Engineer: A valine next to an aspartate on a helix marks this site on the target, the HPr family phosphocarrier protein from Alicyclobacillaceae.

Target: MVQQSVKIALVRGLAARPAAEFVKMASSFESRVRIGRNGQWVDAKSILGVMSMALSQGDEIIVQADGADEDVALASLVKFLSAPGL

Starting nanobody: QVQLVESGGALVQPGGSLRLSCAASGFTVRDAYMRWYRQAPGKEREWVAGIAEGIDITSYEDSVEGRFTISRDDARNTVYLQMNSLKPEDTAVYYCAAVYFDDYGEKQDYWGQGTQVTVSS

Folding the sequences together gives this model.
């Protein structure tokens, strides 16, 4: 299991469109992937879970990956969240 | 028309090395999560190695870490699996696989036909 803190750089945060793209990317990995804030964790492969966090640009979250491709999953998702995006 | 063509599978002795190639057409390998899977006779297909979309971060299944190396050649649109210190338990059909999201946000998941690696002891 690996994890990393990230400050969301996406200009629209994880609103509907960027959240959908984030969830599709997360779903491509073998690993279990979660995002957390203030001790609350949601499945990164669940659109409803991700949307429920109402994350905005500048919010700090933890990305956690656990599985065979955990390093690739973590790096890819952190890169997505760290760009100004869509 | 997307195509993944694996090559380089062979019969080798234990301790030997092989390099597998996966030549891609119809998409750019740097834009995809590229992976190697293997399937031994009577076993389920298992993930072996992967290289991240757009960055040079790699991951390996525990039993191959330190022996196998996945790499990407953007100029040739090809992914490699360098396999060193081969063991009989590495005997399998090796598959190249790609996942990417197209301009419409649709997940595209493609597989090659496989290449046979046999490590005889």
């Amino acid at each position: 299991m690996v994890q990393q803190s990230v400050k969301i750089a996406l200009v629209r945060g994880l609103a509907a469109r960027p959240a959908a793209e984030f969830v599709k990317m997360a779903s491509s990995f073998e690993s279990r992937v979660r995002i957390g804030r203030n001790g609350q964790w949601v499945d990164a492969k669940s659109i409803l879970g991700v949307m429920s966090m109402a994350l905005s640009q500048g919010d700090e979250i933890i990305v956690q990956a656990d599985g065979a491709d955990e390093d690739v999953a973590l790096a890819s998702l952190v890169k997505f969240l760290s760009a100004p995006g869509l | 028309q997307v195509q993944l063509v694996e090559s380089g599978g062979a019969l080798v002795q234990p301790g030997g090395s092989l390099r597998l190639s996966c030549a891609a057409s119809g998409f750019t390998v740097r834009d995809a999560y590229m992976r190697w899977y293997r399937q031994a006779p009577g076993k389920e297909r298992e993930w072996v190695a992967g290289i991240a979309e757009g960055i040079d971060i790699t991951s390996y299944e525990d039993s191959v870490e330190g022996r196998f190396t996945i790499s990407r050649d953007d100029a040739r649109n090809t992914v490699y699996l360098q396999m060193n210190s081969l063991k009989p338990e590495d005997t399998a059909v090796y598959y190249c696989a790609a996942v990417y999201f197209d301009d419409y946000g649709e997940k595209q998941d493609y597989w090659g036909q496989g290449t046979q690696v046999t490590v005889s002891s």

How do they meet?

Analyst: That valine is target V72, contacted by binder Y33, I57 and S59. Numbering is sequential along each chain and follows no antibody scheme. All structures and changes in binding here are computed predictions, with nothing measured at the bench.

Engineer: With the start as the incumbent, what does the binder substitution A52L in CDR2 do?

Analyst: The calculation strongly disfavors it. A52 only grazes target V72 and S76, and leucine leaves no reliable complex, perhaps for lack of room.

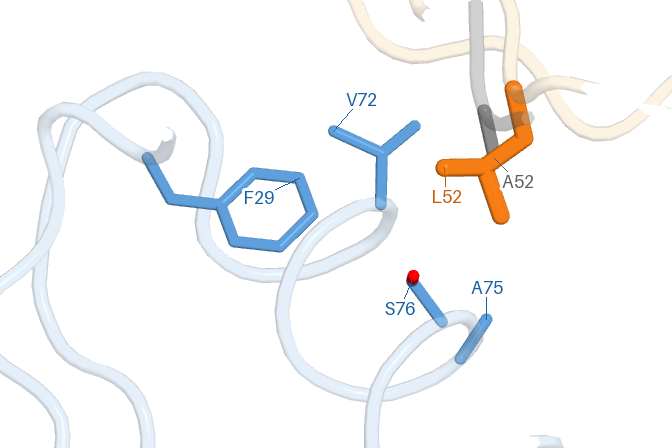
A52L is shown with the old side chain gray, the new one orange and target F29, V72, A75 and S76 blue. In every panel, a dashed line is a polar contact in that particular model; only those that persist from model to model count as bonds in the text.

Engineer: And I57L, in the same loop?

Analyst: It is disfavored. I57 rests against target D71, V72 and A75, while the mutant cannot be placed confidently. Branching near the backbone may suit this helix surface better.

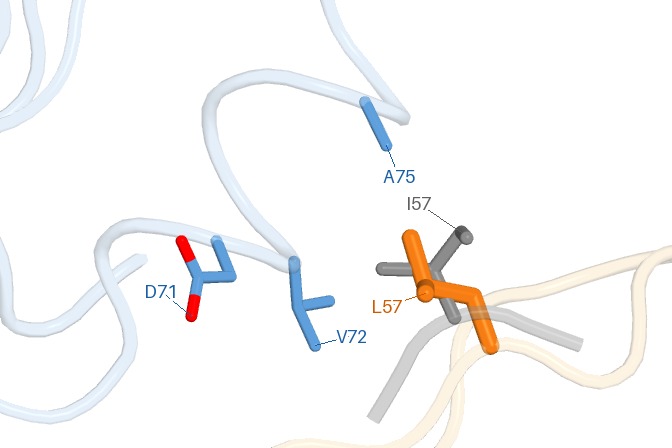
I57L is shown with target D71, V72 and A75.

Engineer: What about I51L, also in CDR2?

Analyst: The calculation is indifferent, so the start stays. Neither residue keeps contact with the target, which probably explains the tolerance.

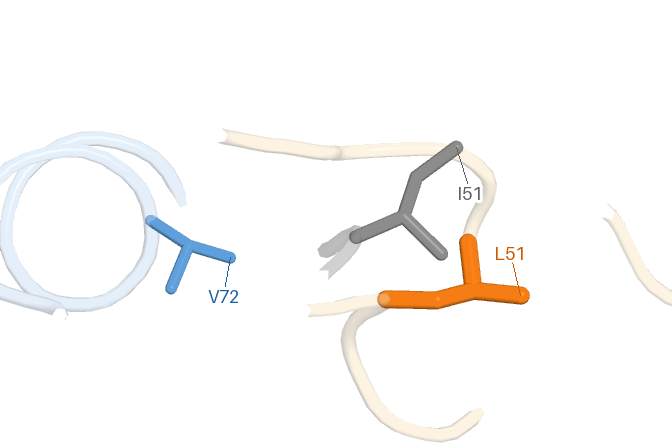
I51L is shown with target V72.

Engineer: How do I55W and I57V fare together in CDR2?

Analyst: The pair is favored and becomes the incumbent. I55 touches target A75 and K79, whereas the larger tryptophan reaches M25, K79 and F80. V57 keeps target V72 and A75 and trades D71 for K79, and binder K107 gains a hydrogen bond to the target S27 backbone. Added hydrophobic contact may help, though neither substitution is isolated.

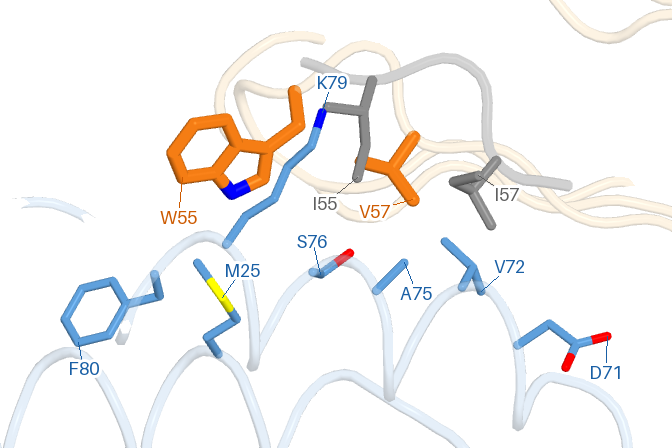
I55W and I57V are shown with target residues including M25, V72, K79 and F80.

Engineer: What follows from W55S?

Analyst: This mutant is disfavored. Serine loses the tryptophan's contacts, the binder shifts, and the hydrogen bond to target S27 goes. New contacts with target E30, D71 and V72 apparently fail to compensate in this background.

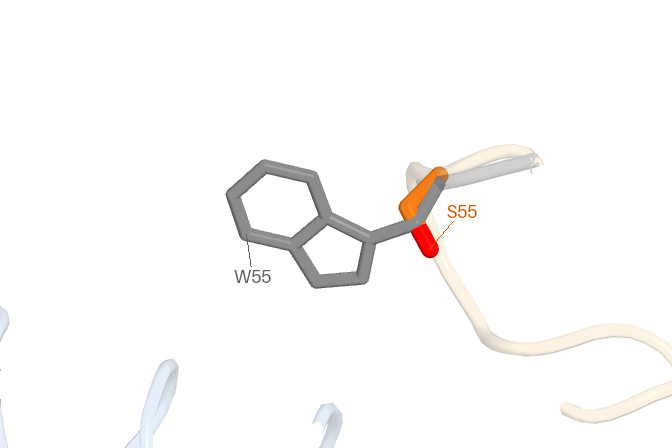
W55S is shown with the old binder laid onto the new pose.

Engineer: And S59F in CDR2 with V99D in CDR3?

Analyst: They are heavily disfavored, with no dependable pose. S59 lies against target D71 and V72 and hydrogen bonds to the V72 backbone, while V99 touches target S28. A bulky ring or a poorly solvated charge could be responsible.

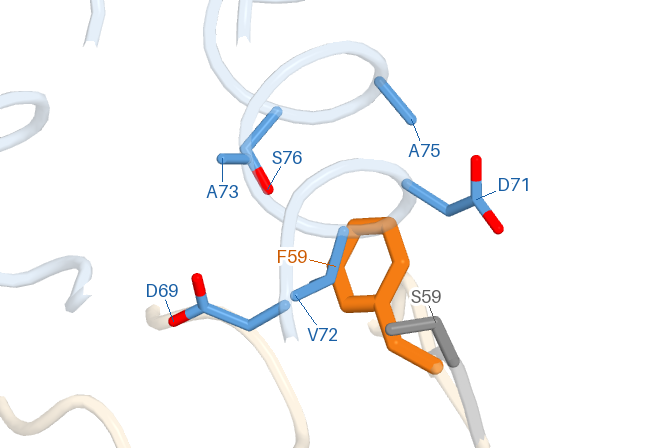
S59F is overlaid on the earlier pose, with target D69, D71 and V72 among those drawn.

Engineer: What does Y33V do in CDR1?

Analyst: The calculation disfavors it sharply. Y33 spans target S28, F29, D69 and V72 and hydrogen bonds to D69. Valine has neither that reach nor a hydroxyl, which may be why no convincing complex emerges.

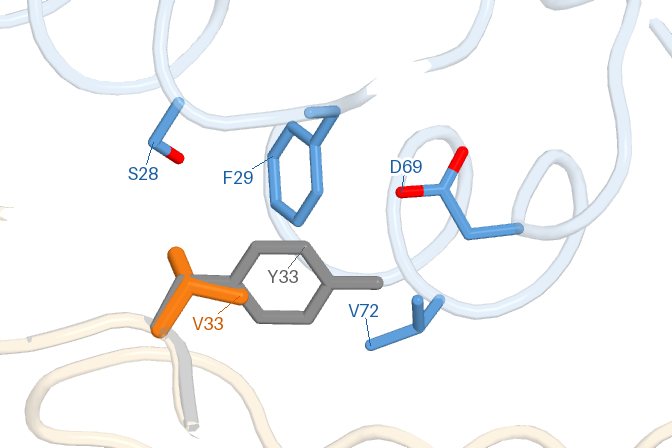
Y33V is overlaid on the earlier pose beside target S28, F29, D69 and V72.

Engineer: And Y100F in CDR3?

Analyst: It is favored, so the incumbent now carries W55, V57 and F100. The substitution removes a hydroxyl, but neither ring steadily touches the target, so the contacts do not explain the gain.

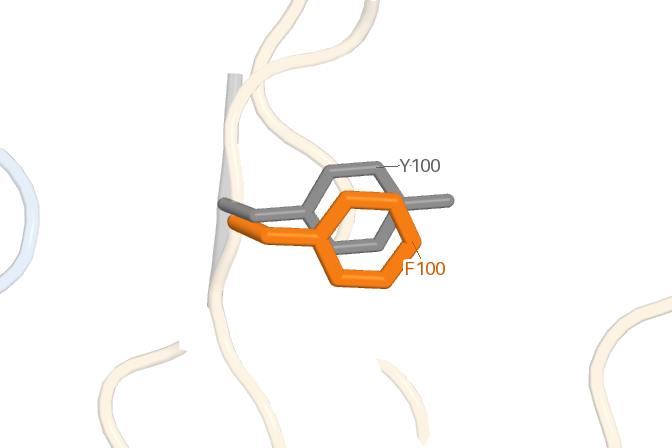
Y100F is shown in close-up.

Engineer: What about its neighbor, F101L?

Analyst: That is strongly disfavored. F101 lies on target K24, while leucine meets E21 and M25 in a shifted pose. Some contacts appear elsewhere, but binder Y33 stops packing against target S28 and D69, and S59 leaves target D71. These changes point to no single cause.

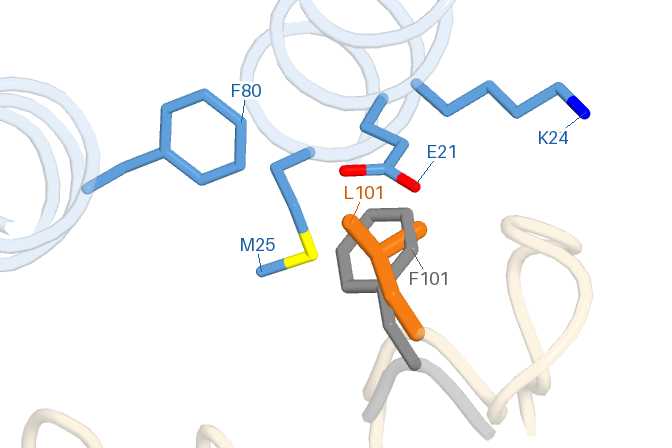
F101L is shown with target E21, K24, M25 and F80, the old binder laid onto the new pose.

Engineer: How about Y33R, A52T and W55Y at once?

Analyst: The trio is disfavored by a wide margin and cannot be placed reliably. It replaces the tyrosine bonded to target D69, enlarges the alanine near V72 and shrinks the ring on K79. Any of these could contribute.

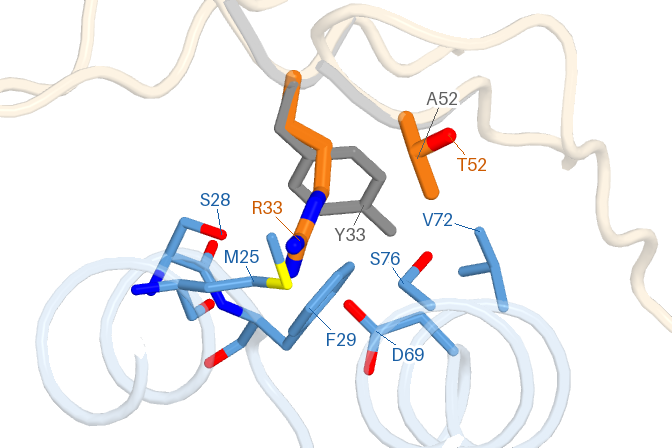
Y33R and A52T are overlaid on the earlier pose, with target residues including F29, D69 and V72.

Engineer: And S59D alone?

Analyst: The calculation strongly disfavors it. Aspartate still touches target D71 and V72, but loses serine's hydrogen bond to the backbone and puts a negative charge beside D71. Repulsion is a likely cost.

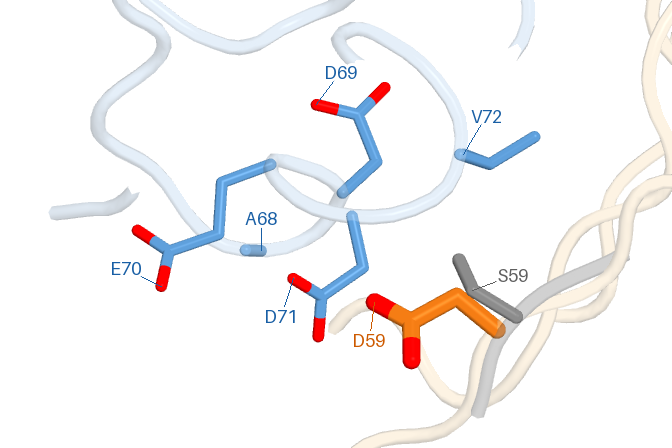
S59D is shown with target A68 through V72.

Engineer: What comes of W55A, S59F and V99A?

Analyst: This mutant is heavily disfavored, its pose uncertain. The alanines trim side chains that touch target K79 and S28. Both mutants containing F59 fare badly, which suggests crowding near target V72 without isolating it.

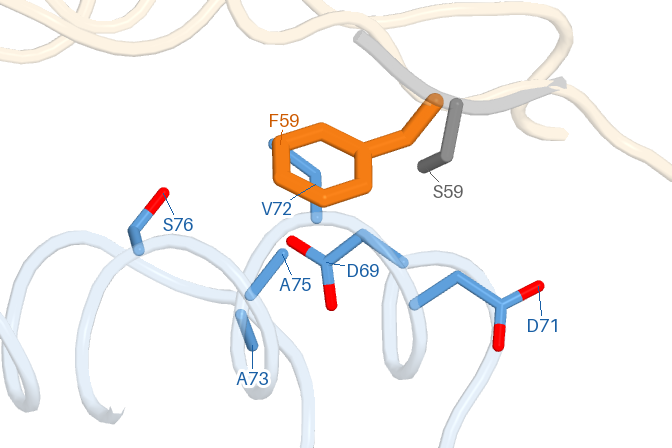
S59F is overlaid on the earlier pose near target residues including D69, D71 and V72.

Engineer: And W55T, V57I and F101E?

Analyst: The combination is favored and becomes the incumbent. T55 and E101 give up contact with target K79 and K24, while I57 covers D71, V72 and A75 where valine touches only V72. The binder shifts: W47 gains target E30, A52 gains V72, and Y33 gains M25 but loses S28 and D69, hydrogen bond included. The new seating may outweigh those losses, but no one substitution can take the credit.

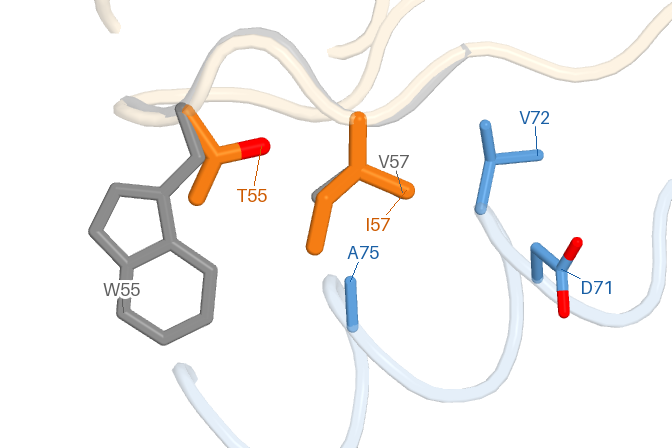
V57I and W55T are shown with target D71, V72 and A75, the old binder laid onto the new pose.

Engineer: What about S59M with Y104W in CDR3?

Analyst: They are sharply disfavored, yielding no trustworthy complex. S59 now sits against target D69 and V72, and the Y104 backbone hydrogen bonds to target R17. Methionine may be too long, though tryptophan could also interfere.

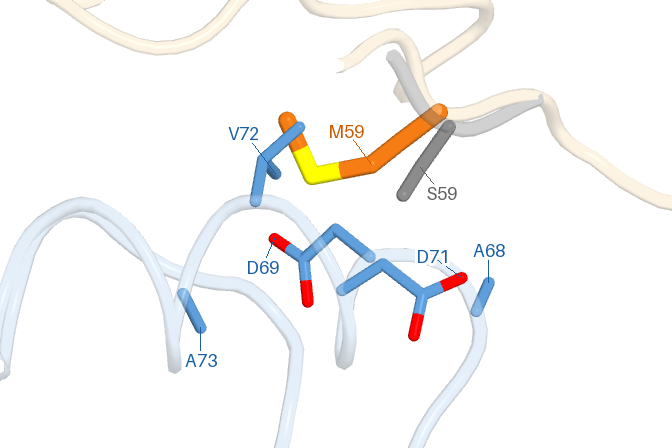
S59M is overlaid on the earlier pose beside target A68, D69, D71, V72 and A73.

Engineer: And Y104V by itself?

Analyst: It comes out about level, and the incumbent keeps Y104. Valine preserves the hydrogen bond to target R17, presumably because the binder's backbone makes it.

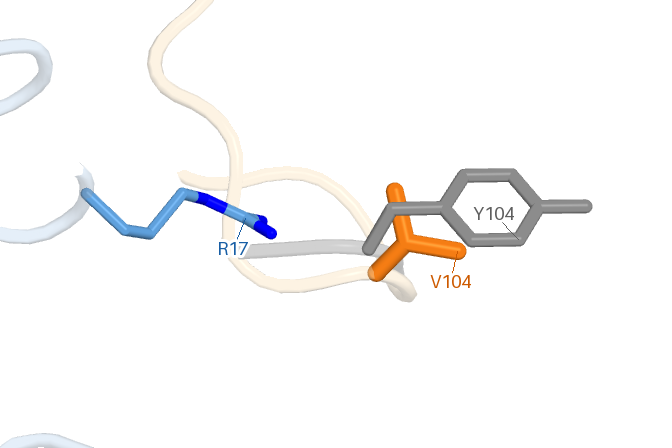
Y104V is shown with target R17.

Engineer: How do E53P in CDR2 and K107G in CDR3 fare?

Analyst: The calculation heavily disfavors them. Proline keeps E53's contact with target S76 and K79 but loses the hydrogen bond to S76. K107 lies along target K24, M25 and F80, its backbone bonded to E21, whereas glycine merely brushes K24. Binder Y33 and Y37 also lose packing against target M25 and E30. Either substitution could unsettle its loop.

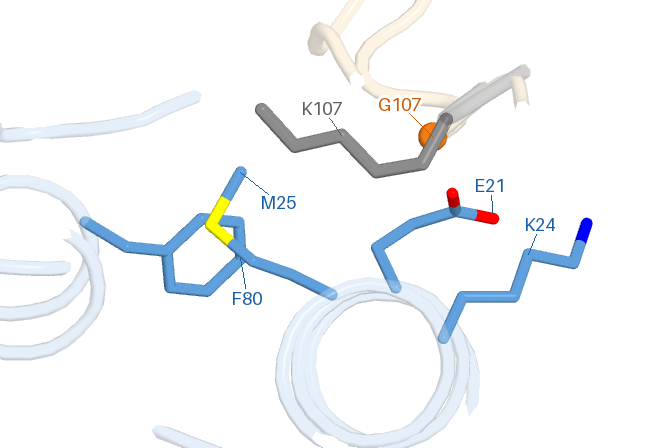
K107G is shown with target E21, K24, M25 and F80.

Engineer: And G54D in CDR2 with E106I and K107L in CDR3?

Analyst: That mutant is disfavored. D54 forms a salt bridge with target K79, which glycine hardly reaches. I106 removes a like charge near target E21 but forfeits E106's salt bridge to K24. L107 keeps lysine's contacts except target F80, and binder Y33 and Y37 again lose packing. The losses seem to outweigh the new bridge.

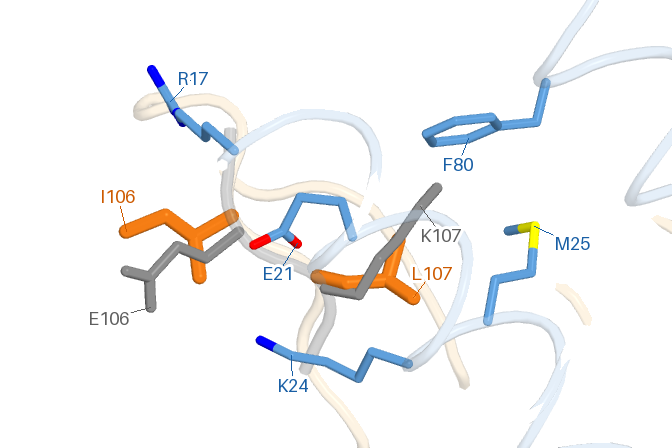
K107L and E106I are shown with target R17, E21, K24, M25 and F80.

Engineer: Which design is best overall?

Analyst: The incumbent, which differs from the start by I55T, Y100F and F101E, with I57 restored. The calculation strongly favors it over the start, and its interface is predicted with confidence.

Final design: QVQLVESGGALVQPGGSLRLSCAASGFTVRDAYMRWYRQAPGKEREWVAGIAEGTDITSYEDSVEGRFTISRDDARNTVYLQMNSLKPEDTAVYYCAAVFEDDYGEKQDYWGQGTQVTVSS

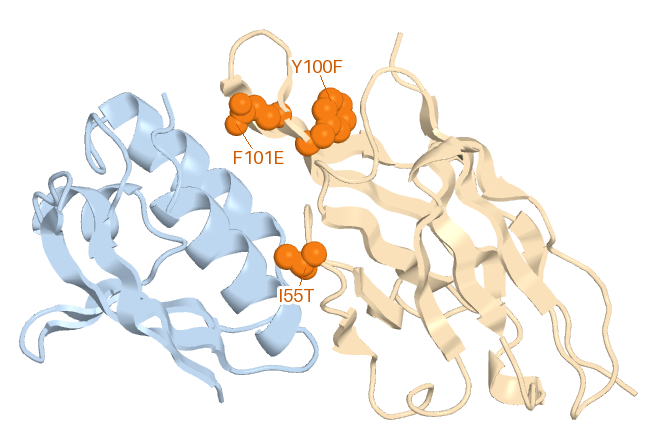
The final complex is shown with the target pale blue, the binder pale orange and side chains differing from the start as orange spheres.

Engineer: What does this target want from a binder?

Analyst: The predictions favor a close fit around target V72, with tyrosine at binder position 33, a small alanine at 52, isoleucine or valine at 57 and a small, uncharged serine at 59. Framework Y37 and W47 meet the target's loops at E30, A68 and D69. Binder E53 hydrogen bonds to target S76, E106 pairs with target K24, and the long K107 side chain covers target M25 and F80, although the evidence for these three comes from combined substitutions.

Position 104 makes its contact through the backbone and tolerates valine. Positions 55 and 101 seem to depend on context, and the best design needs no steady contact from either. The predictions argue against bulk at 52 and probably 59, leucine at 57, negative charge beside target D71, and removing the ring at 33.